A helical minibinder against a bacterial hydrogenase maturation protease

The binder covers a surface of the bacterial hydrogenase maturation protease made of two helical stretches and their neighboring loops. One side of this patch is rich in aspartate and glutamate, while the other mixes leucines and a phenylalanine with polar and charged residues. All structures and binding effects described here are predicted by computer, and none has been measured in a laboratory.

Target sequence: MTDKIIGIGNAWRGDDGAGAAVAERLREMGIDAEAQDGDGAELMESWKGCDGAIIIDAAVSGAPPGVVHRFDAAESEIPKRFFRYSSHLFGVAEAVETARLLGRLPKRLIVYGIEGANFNLGSPMSPEVEKAVTETAALIKGELDHA

Starting binder sequence: LSRREKEREALEERLRGAREAIRDREARIKADEKAAEENPELREELEKQIRKLERQLKIAREVERELLEALKEV

Predicted structure:
Amino acid sequence: MTDKIIGIGNAWRGDDGAGAAVAERLREMGIDAEAQDGDGAELMESWKGCDGAIIIDAAVSGAPPGVVHRFDAAESEIPKRFFRYSSHLFGVAEAVETARLLGRLPKRLIVYGIEGANFNLGSPMSPEVEKAVTETAALIKGELDHA
Amino acid sequence: LSRREKEREALEERLRGAREAIRDREARIKADEKAAEENPELREELEKQIRKLERQLKIAREVERELLEALKEV
Repeated sequence: MTDKIIGIGNAWRGDDGAGAAVAERLREMGIDAEAQDGDGAELMESWKGCDGAIIIDAAVSGAPPGVVHRFDAAESEIPKRFFRYSSHLFGVAEAVETARLLGRLPKRLIVYGIEGANFNLGSPMSPEVEKAVTETAALIKGELDHA
Repeated sequence: LSRREKEREALEERLRGAREAIRDREARIKADEKAAEENPELREELEKQIRKLERQLKIAREVERELLEALKEV
């Protein structure tokens, strides 16, 4: 059983690097994970044929920075509004719903959203988000260990 | 709305989104091609970006085609 694990983000824009950072932390833990810019068509191509997928992206929802949201695509639609900042016209929420309609969604697809505070070009990732990156990597390891 | 009418509306919404993303990718490629022509010092980096955008665009067009096929079945 192989889960596709994809961290979305741009390390040059502060907290938008959160998903890529989780992927890096997972790689340091020996877990195969990759980073992408969040293009929805590419996401769909990446998870094609996989039994499961785990996607990590920055979120902006009004929650405090560093809050980790977990969405199970099997239980509900992925809330587009949480991911509009890091995904433009066709991002993770759109990709999940398109794949669902086309019958191409993996049986298990989890989206983690890490609430960001600062997305300015050249800014470092905020301390709350760095902590959340570590927390999210541990949660994902737990998902894989109990799968 | 009937179940089939709701399915059609959902597919049409996804198709509109996919088409907007295609147009955005096409516009970005055109802009990067112009920038590469006008700024030789950035040409290599911009051409690398263009190849990435072209790959993404090819996949997006495949998604558009699949959505159109799905609409024929509704």

The 74-residue binder meets the target with two helices. Helix 1 sets A10, L11 and R14 against target L101 and runs on past target L89 and F90. Helix 2 crosses the acidic stretch from target D37 to E45 and reaches target L102 and R104. Substitutions are always in the binder, and each mutant is compared with the parent, meaning the best design so far.

R55→K + Q56→E is predicted to diminish binding severely. In the parent's helix 2, R55 grazes target E42, while Q56 hydrogen bonds to target D37 and E42 and rests against D39. The mutant cannot be placed reliably on the target. Repulsion between the new glutamate and these acids is a plausible cause, though the two substitutions are not separated.

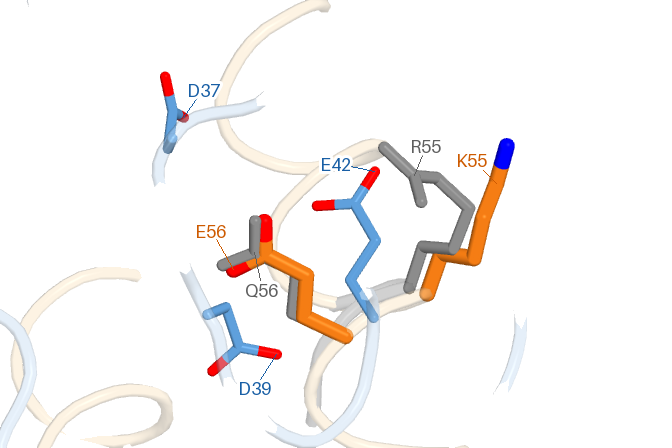
R55→K + Q56→E near target D37, D39 and E42, with old side chains in gray, new ones in orange and target residues in blue. In every panel, a dashed line is a polar contact in that particular model; some don't hold up in repeat predictions, and the text doesn't count them.

K52→D, on helix 2, underperforms in silico. The lysine forms a salt bridge with target D37, whereas the aspartate finds no lasting partner. A short, negative side chain probably suits this acidic edge poorly.

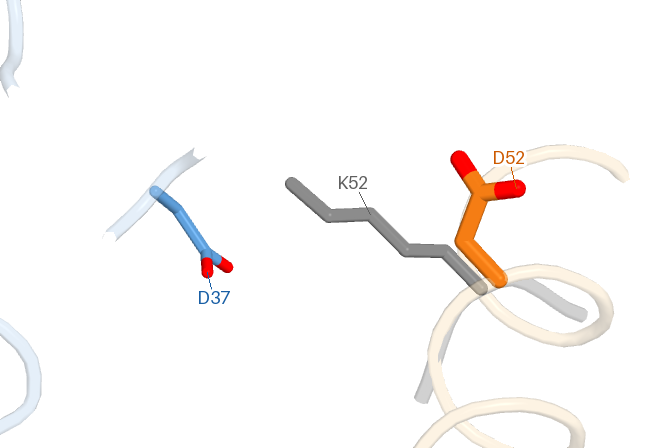
K52→D beside target D37.

Q56→L is computed to be unfavorable. Leucine leans on target E42 but cannot make glutamine's hydrogen bonds, and binder K52 moves its salt bridge from target D37 to E42. The surrounding carboxylates appear to prefer a hydrogen bond donor to a hydrocarbon.

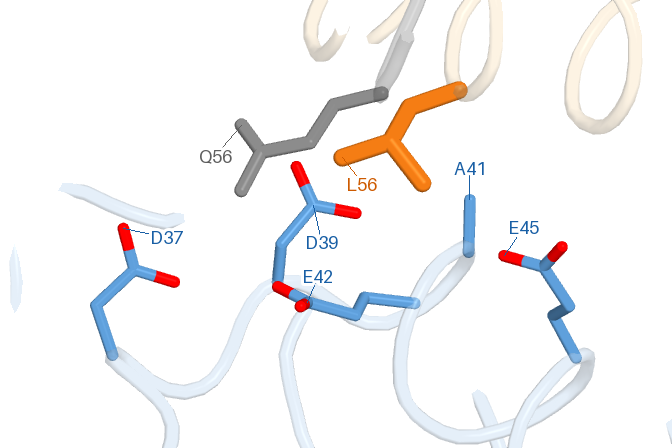
Q56→L among target D37, D39, A41, E42 and E45.

R25→V, on helix 1, is far inferior by the score. The parent's arginine pairs with target D39, and the mutant has no trustworthy bound arrangement to compare with it. Valine cannot form that salt bridge, and its β-branched shape also fits helices poorly, so this result alone does not identify the cause.

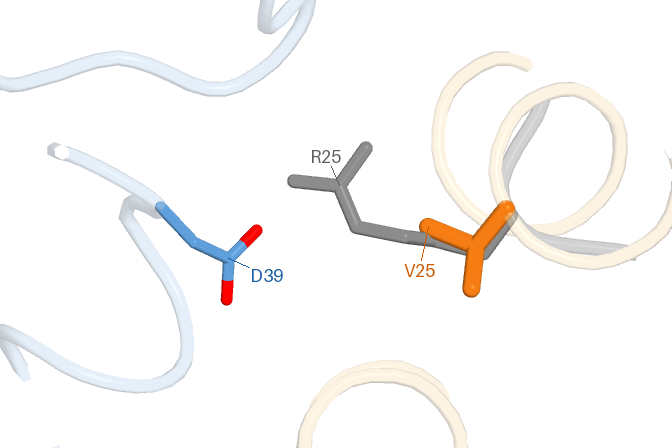
R25→V beside target D39.

A70→G, near the end of helix 2, is predicted to diminish binding. Alanine only brushes target L102, and glycine makes no stable contact. Binder R14 also loses its packing against target E97. Since so little direct contact is at stake, glycine's tendency to loosen a helix may be responsible.

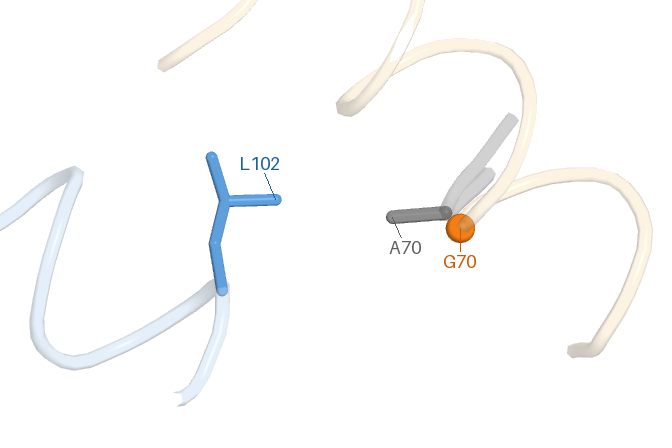
A70→G next to target L102.

The R55→I mutant is inferior by the score. Arginine's light contact with target E42 disappears, and isoleucine offers no steady replacement. A positive charge near the acidic stretch may be useful even without close packing.

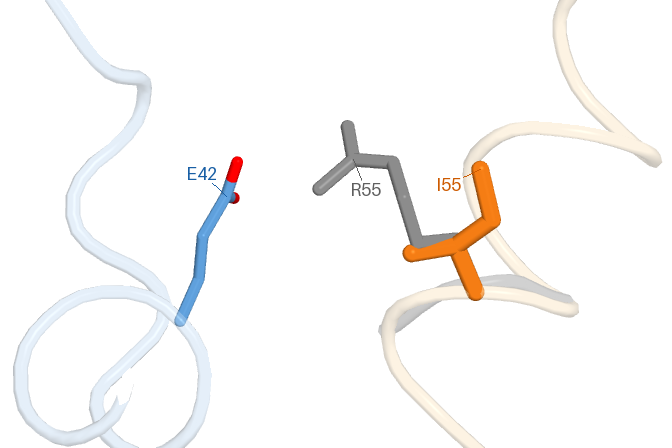
R55→I near target E42.

R14→M, on helix 1, is predicted to boost binding greatly. Arginine lies against target E97, T98 and L101, while methionine settles against E94, E97 and T98. Binder A18 gains packing on target F90, although binder E66 and L67 lose theirs on target L102. The arginine makes no salt bridge despite the nearby glutamates, which suggests that this site mainly rewards packing, and a flexible, neutral chain can supply that without the cost of burying a charge. This mutant becomes the parent.

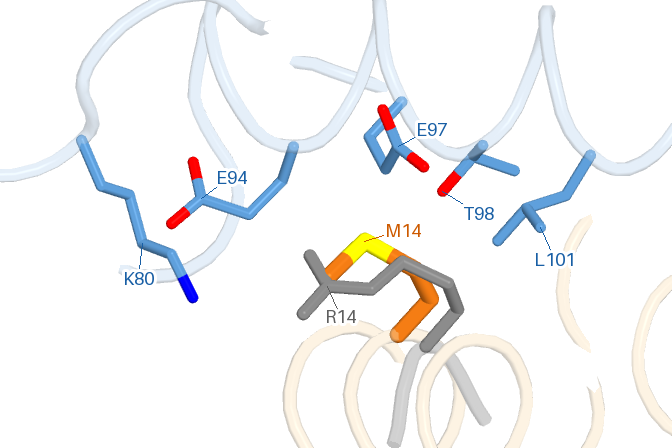
R14→M with target K80, E94, E97, T98 and L101.

E7→D + L11→V underperforms the new parent in silico. Both substitutions shorten helix 1 side chains facing target L101. Position 7 loses its marginal contact, valine still packs there, and binder E66 regains target L102. Reduced reach or weaker helix formation could explain the decline, but neither substitution can be singled out.

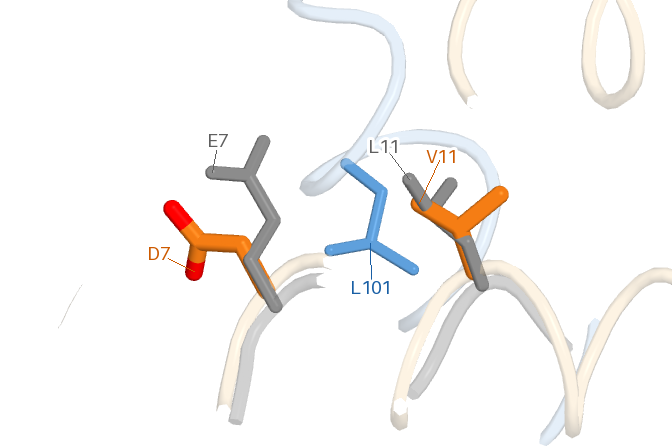
E7→D + L11→V around target L101.

G17→K + Q56→F is computed to be unfavorable. On helix 1, a glycine that just reaches target F90 gives way to a lysine that forms a salt bridge with target E94. Phenylalanine rests on target E42 but gives up glutamine's hydrogen bonds, and binder M14 slips off target T98. The result is consistent with a need for hydrogen bonding at position 56, while the lysine's own effect remains unknown.

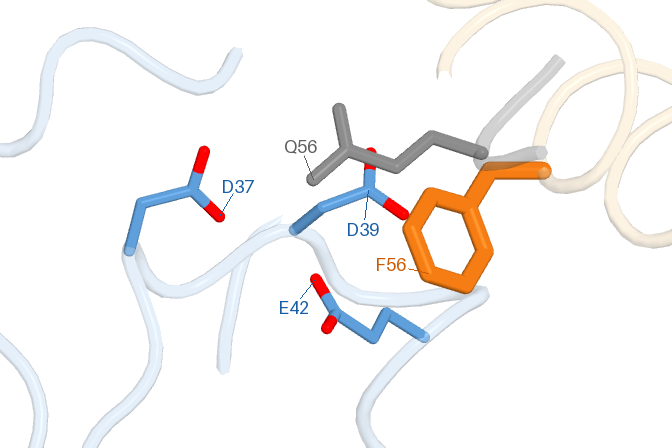
Q56→F among target D37, D39 and E42.

Q56→Y is inferior to the parent by the score. Tyrosine keeps a hydrogen bond to target D37 and lies against D39 and E42, but the hydrogen bond to E42 is gone, as is the contact of binder M14 with target T98. A bulky ring bearing a hydroxyl seems an incomplete substitute for a slim amide that can donate to both acids.

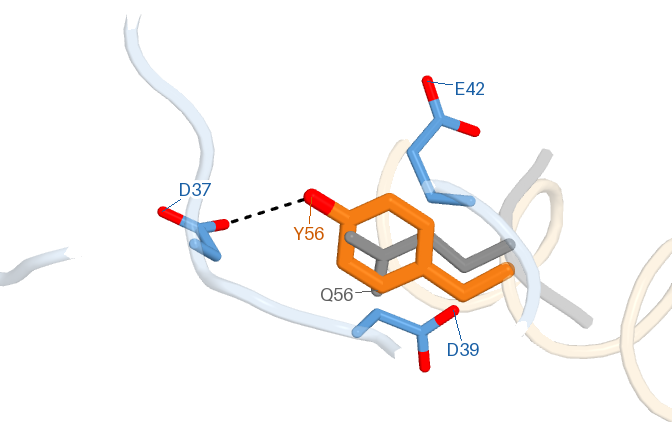
Q56→Y with target D37, D39 and E42.

E13→T + M14→Y underperforms by a wide margin in silico. Threonine removes a salt bridge between helix 1 and target K80. Tyrosine keeps methionine's contacts with target E94 and E97 but trades T98 for L101. The lost charge pair, the rigid ring or both may be to blame, and renewed packing of binder L67 on target L102 does not compensate.

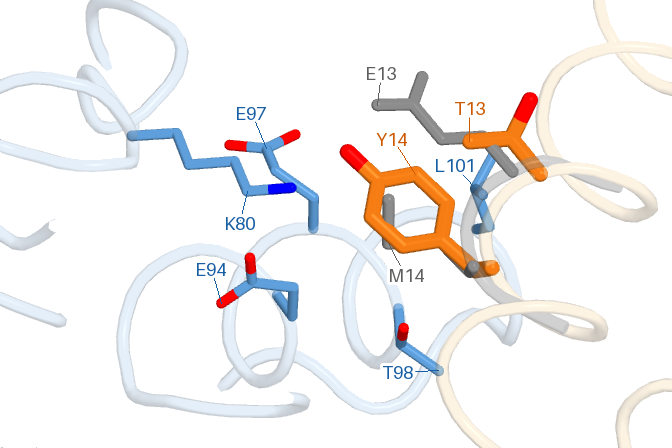
E13→T + M14→Y with target K80, E94, E97, T98 and L101.

E7→I + D24→T is predicted to diminish binding. In the parent these helix 1 residues make only glancing contact, E7 with target L101 and D24 with target L89, and neither replacement engages the target steadily. Such small contact changes do little to explain the result, although both new residues are β-branched and might strain the helix.

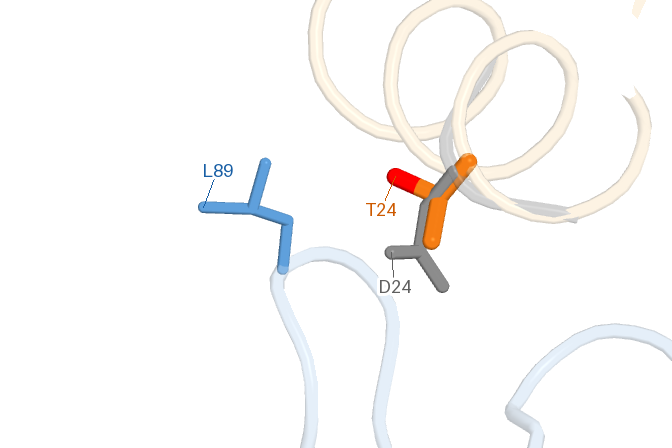
D24→T near target L89.

E66→L, on helix 2, is about level with the parent by the score. Glutamate skims target L102, whereas leucine packs against both L102 and R104. The close approach of like charges between binder E62 and target E45 also disappears. These apparent gains bring no net predicted benefit, and the parent keeps E66.

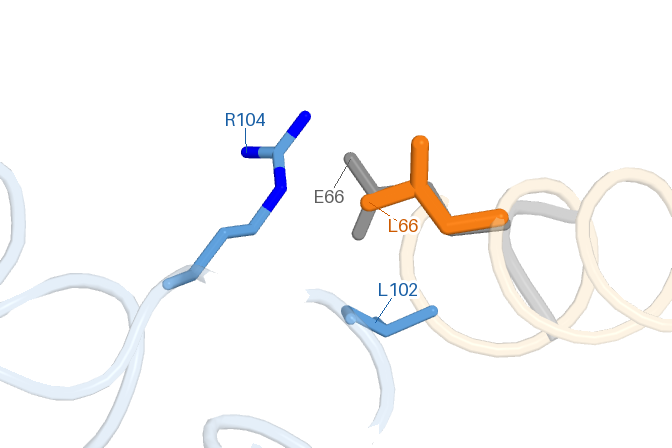
E66→L beside target L102 and R104.

L11→I + A21→W is computed to be strongly unfavorable. Isoleucine preserves the packing on target L101. Where alanine lightly meets target L89 and F90, tryptophan spreads over D39, A41 and F90 and hydrogen bonds to D39. Around it, binder A18 loses target F90, R25 loses its salt bridge to target D39, and M14 shifts from target T98 to L101. The large ring may be displacing its neighbors, though it is not tested alone.

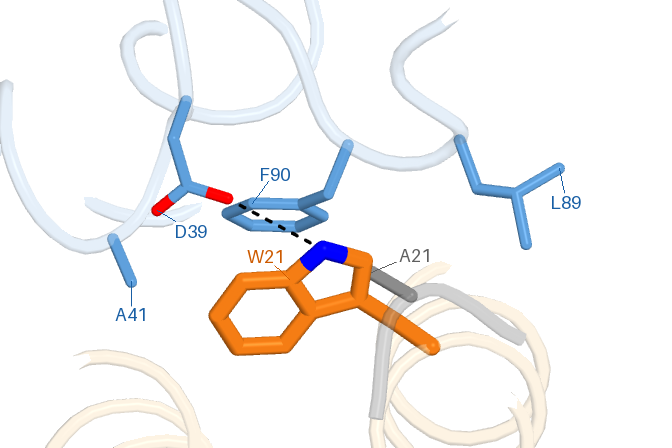
A21→W among target D39, A41, L89 and F90.

For K52→L + V63→F, the prediction is sharply diminished binding. In the parent, K52 pairs with target D37 and V63 fits against target A41 and M44, but the mutant yields no dependable model of the complex. Leucine removes the charge and phenylalanine may overfill the valine's space, so either helix 2 substitution could contribute.

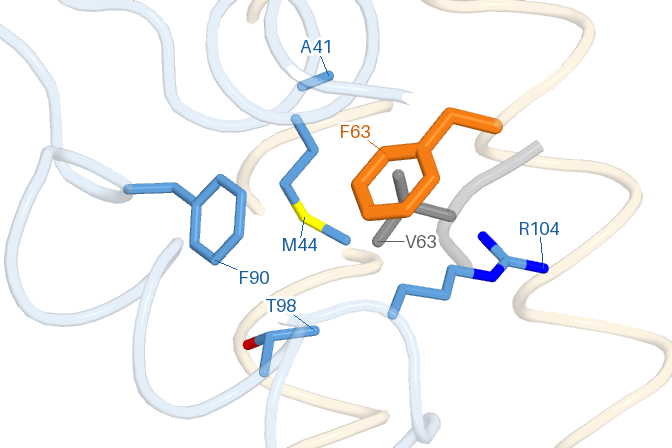
V63→F with target A41, M44, F90, T98 and R104.

I59→L + A60→T, on helix 2, outperforms the parent in silico. Leucine keeps isoleucine's packing on target A41 and E45 and extends it to E42. Threonine, like alanine, sits at the fringe of target A41, and it also brushes D39. Binder M14 loses contact with target T98. Leucine's shape may fit this surface better, but the gain belongs to the pair, and both substitutions join M14 in the new parent.

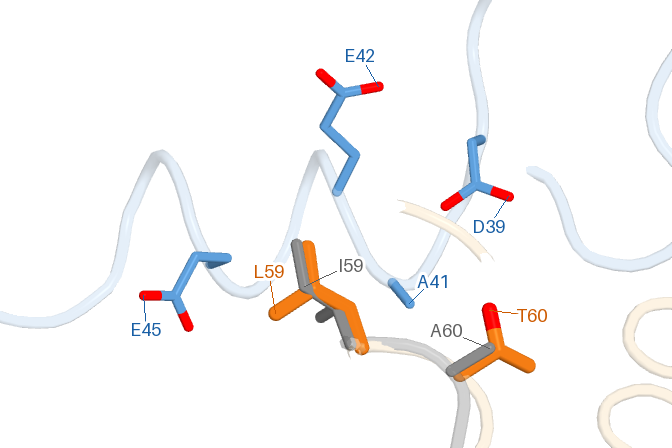
I59→L + A60→T against target D39, A41, E42 and E45.

R25→S is computed to be roughly neutral, and the parent retains arginine. Serine has no steady partner, so both the salt bridge to target D39 and a hydrogen bond to target H88 are lost at little apparent cost. The earlier R25→V result may therefore reflect valine's shape, or the different parent, more than a need for the salt bridge.

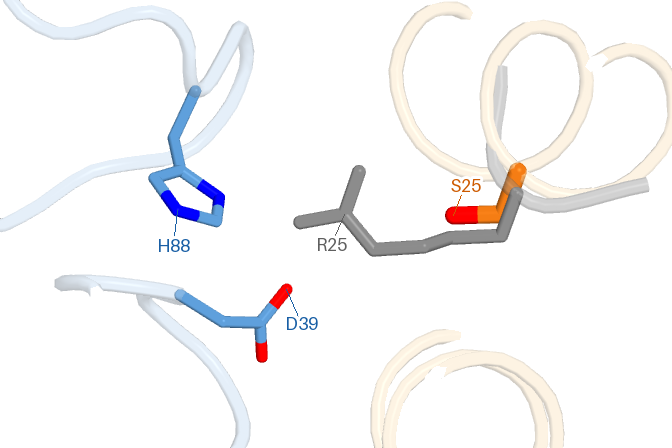
R25→S near target D39 and H88.

L67→F, on helix 2, is inferior by the score. Leucine rests on target T98, and phenylalanine reaches F90 and L102 as well. Binder E66 gains packing on target L102, but V63 loses its hold on target A41 and M44. The larger ring may prop the helix away from the surface, winning local contacts at the expense of those a turn away.

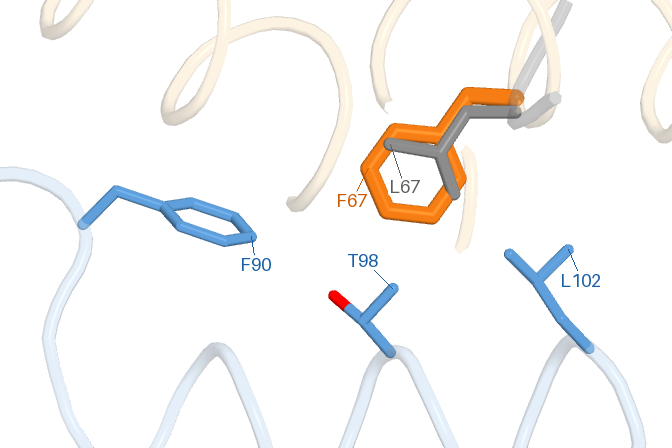
L67→F among target F90, T98 and L102.

L59→E + A70→M is predicted to diminish binding. Glutamate still lies against target A41 and E45, but it loses leucine's packing on E42 and brings a negative charge close to target D39 and E45. Methionine packs on target L102, which alanine hardly reaches, while binder V63 loses target A41. Charge repulsion is a likely explanation, although the substitutions are only tested together.

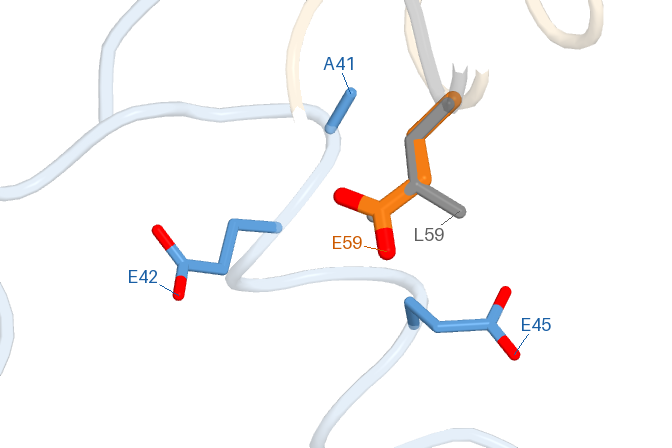
L59→E with target A41, E42 and E45.

The best design overall carries R14→M + I59→L + A60→T. It is far superior to the starting binder by the score, and its interface is predicted with confidence.

Final binder sequence: LSRREKEREALEEMLRGAREAIRDREARIKADEKAAEENPELREELEKQIRKLERQLKLTREVERELLEALKEV

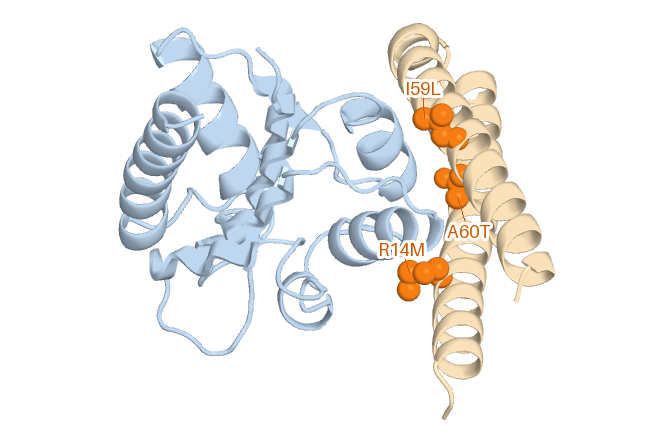
The final complex, with the target in pale blue, the binder in pale orange and the side chains that differ from the start as orange spheres.

On helix 1, the predictions favor a flexible, nonpolar side chain at position 14 against target E94 and E97, with methionine giving the only gain traced to a single substitution. Binder A10 and L11 cover target L101, and A18 meets target F90. On helix 2, they favor medium-sized aliphatic residues: L59, accompanied by T60, over target A41, E42 and E45, V63 against target A41 and M44, and L67 on target T98.

Facing the target acids D37, D39 and E42, the predictions favor positive charges at binder positions 52 and 55 and a hydrogen-bonding glutamine at 56, which leucine and tyrosine both fail to match. Position 25 tolerates serine in the final design, and position 66 tolerates leucine in the parent where it is tried. The predictions disfavor aspartate at 52, valine at 25, glycine at 70 and phenylalanine at 67. Paired substitutions also argue, less directly, against acids at 56 and 59 and large rings at 14, 21 and 63. Extra contact alone is a poor guide on this surface, especially when a larger side chain gains it by disturbing the packing of its neighbors.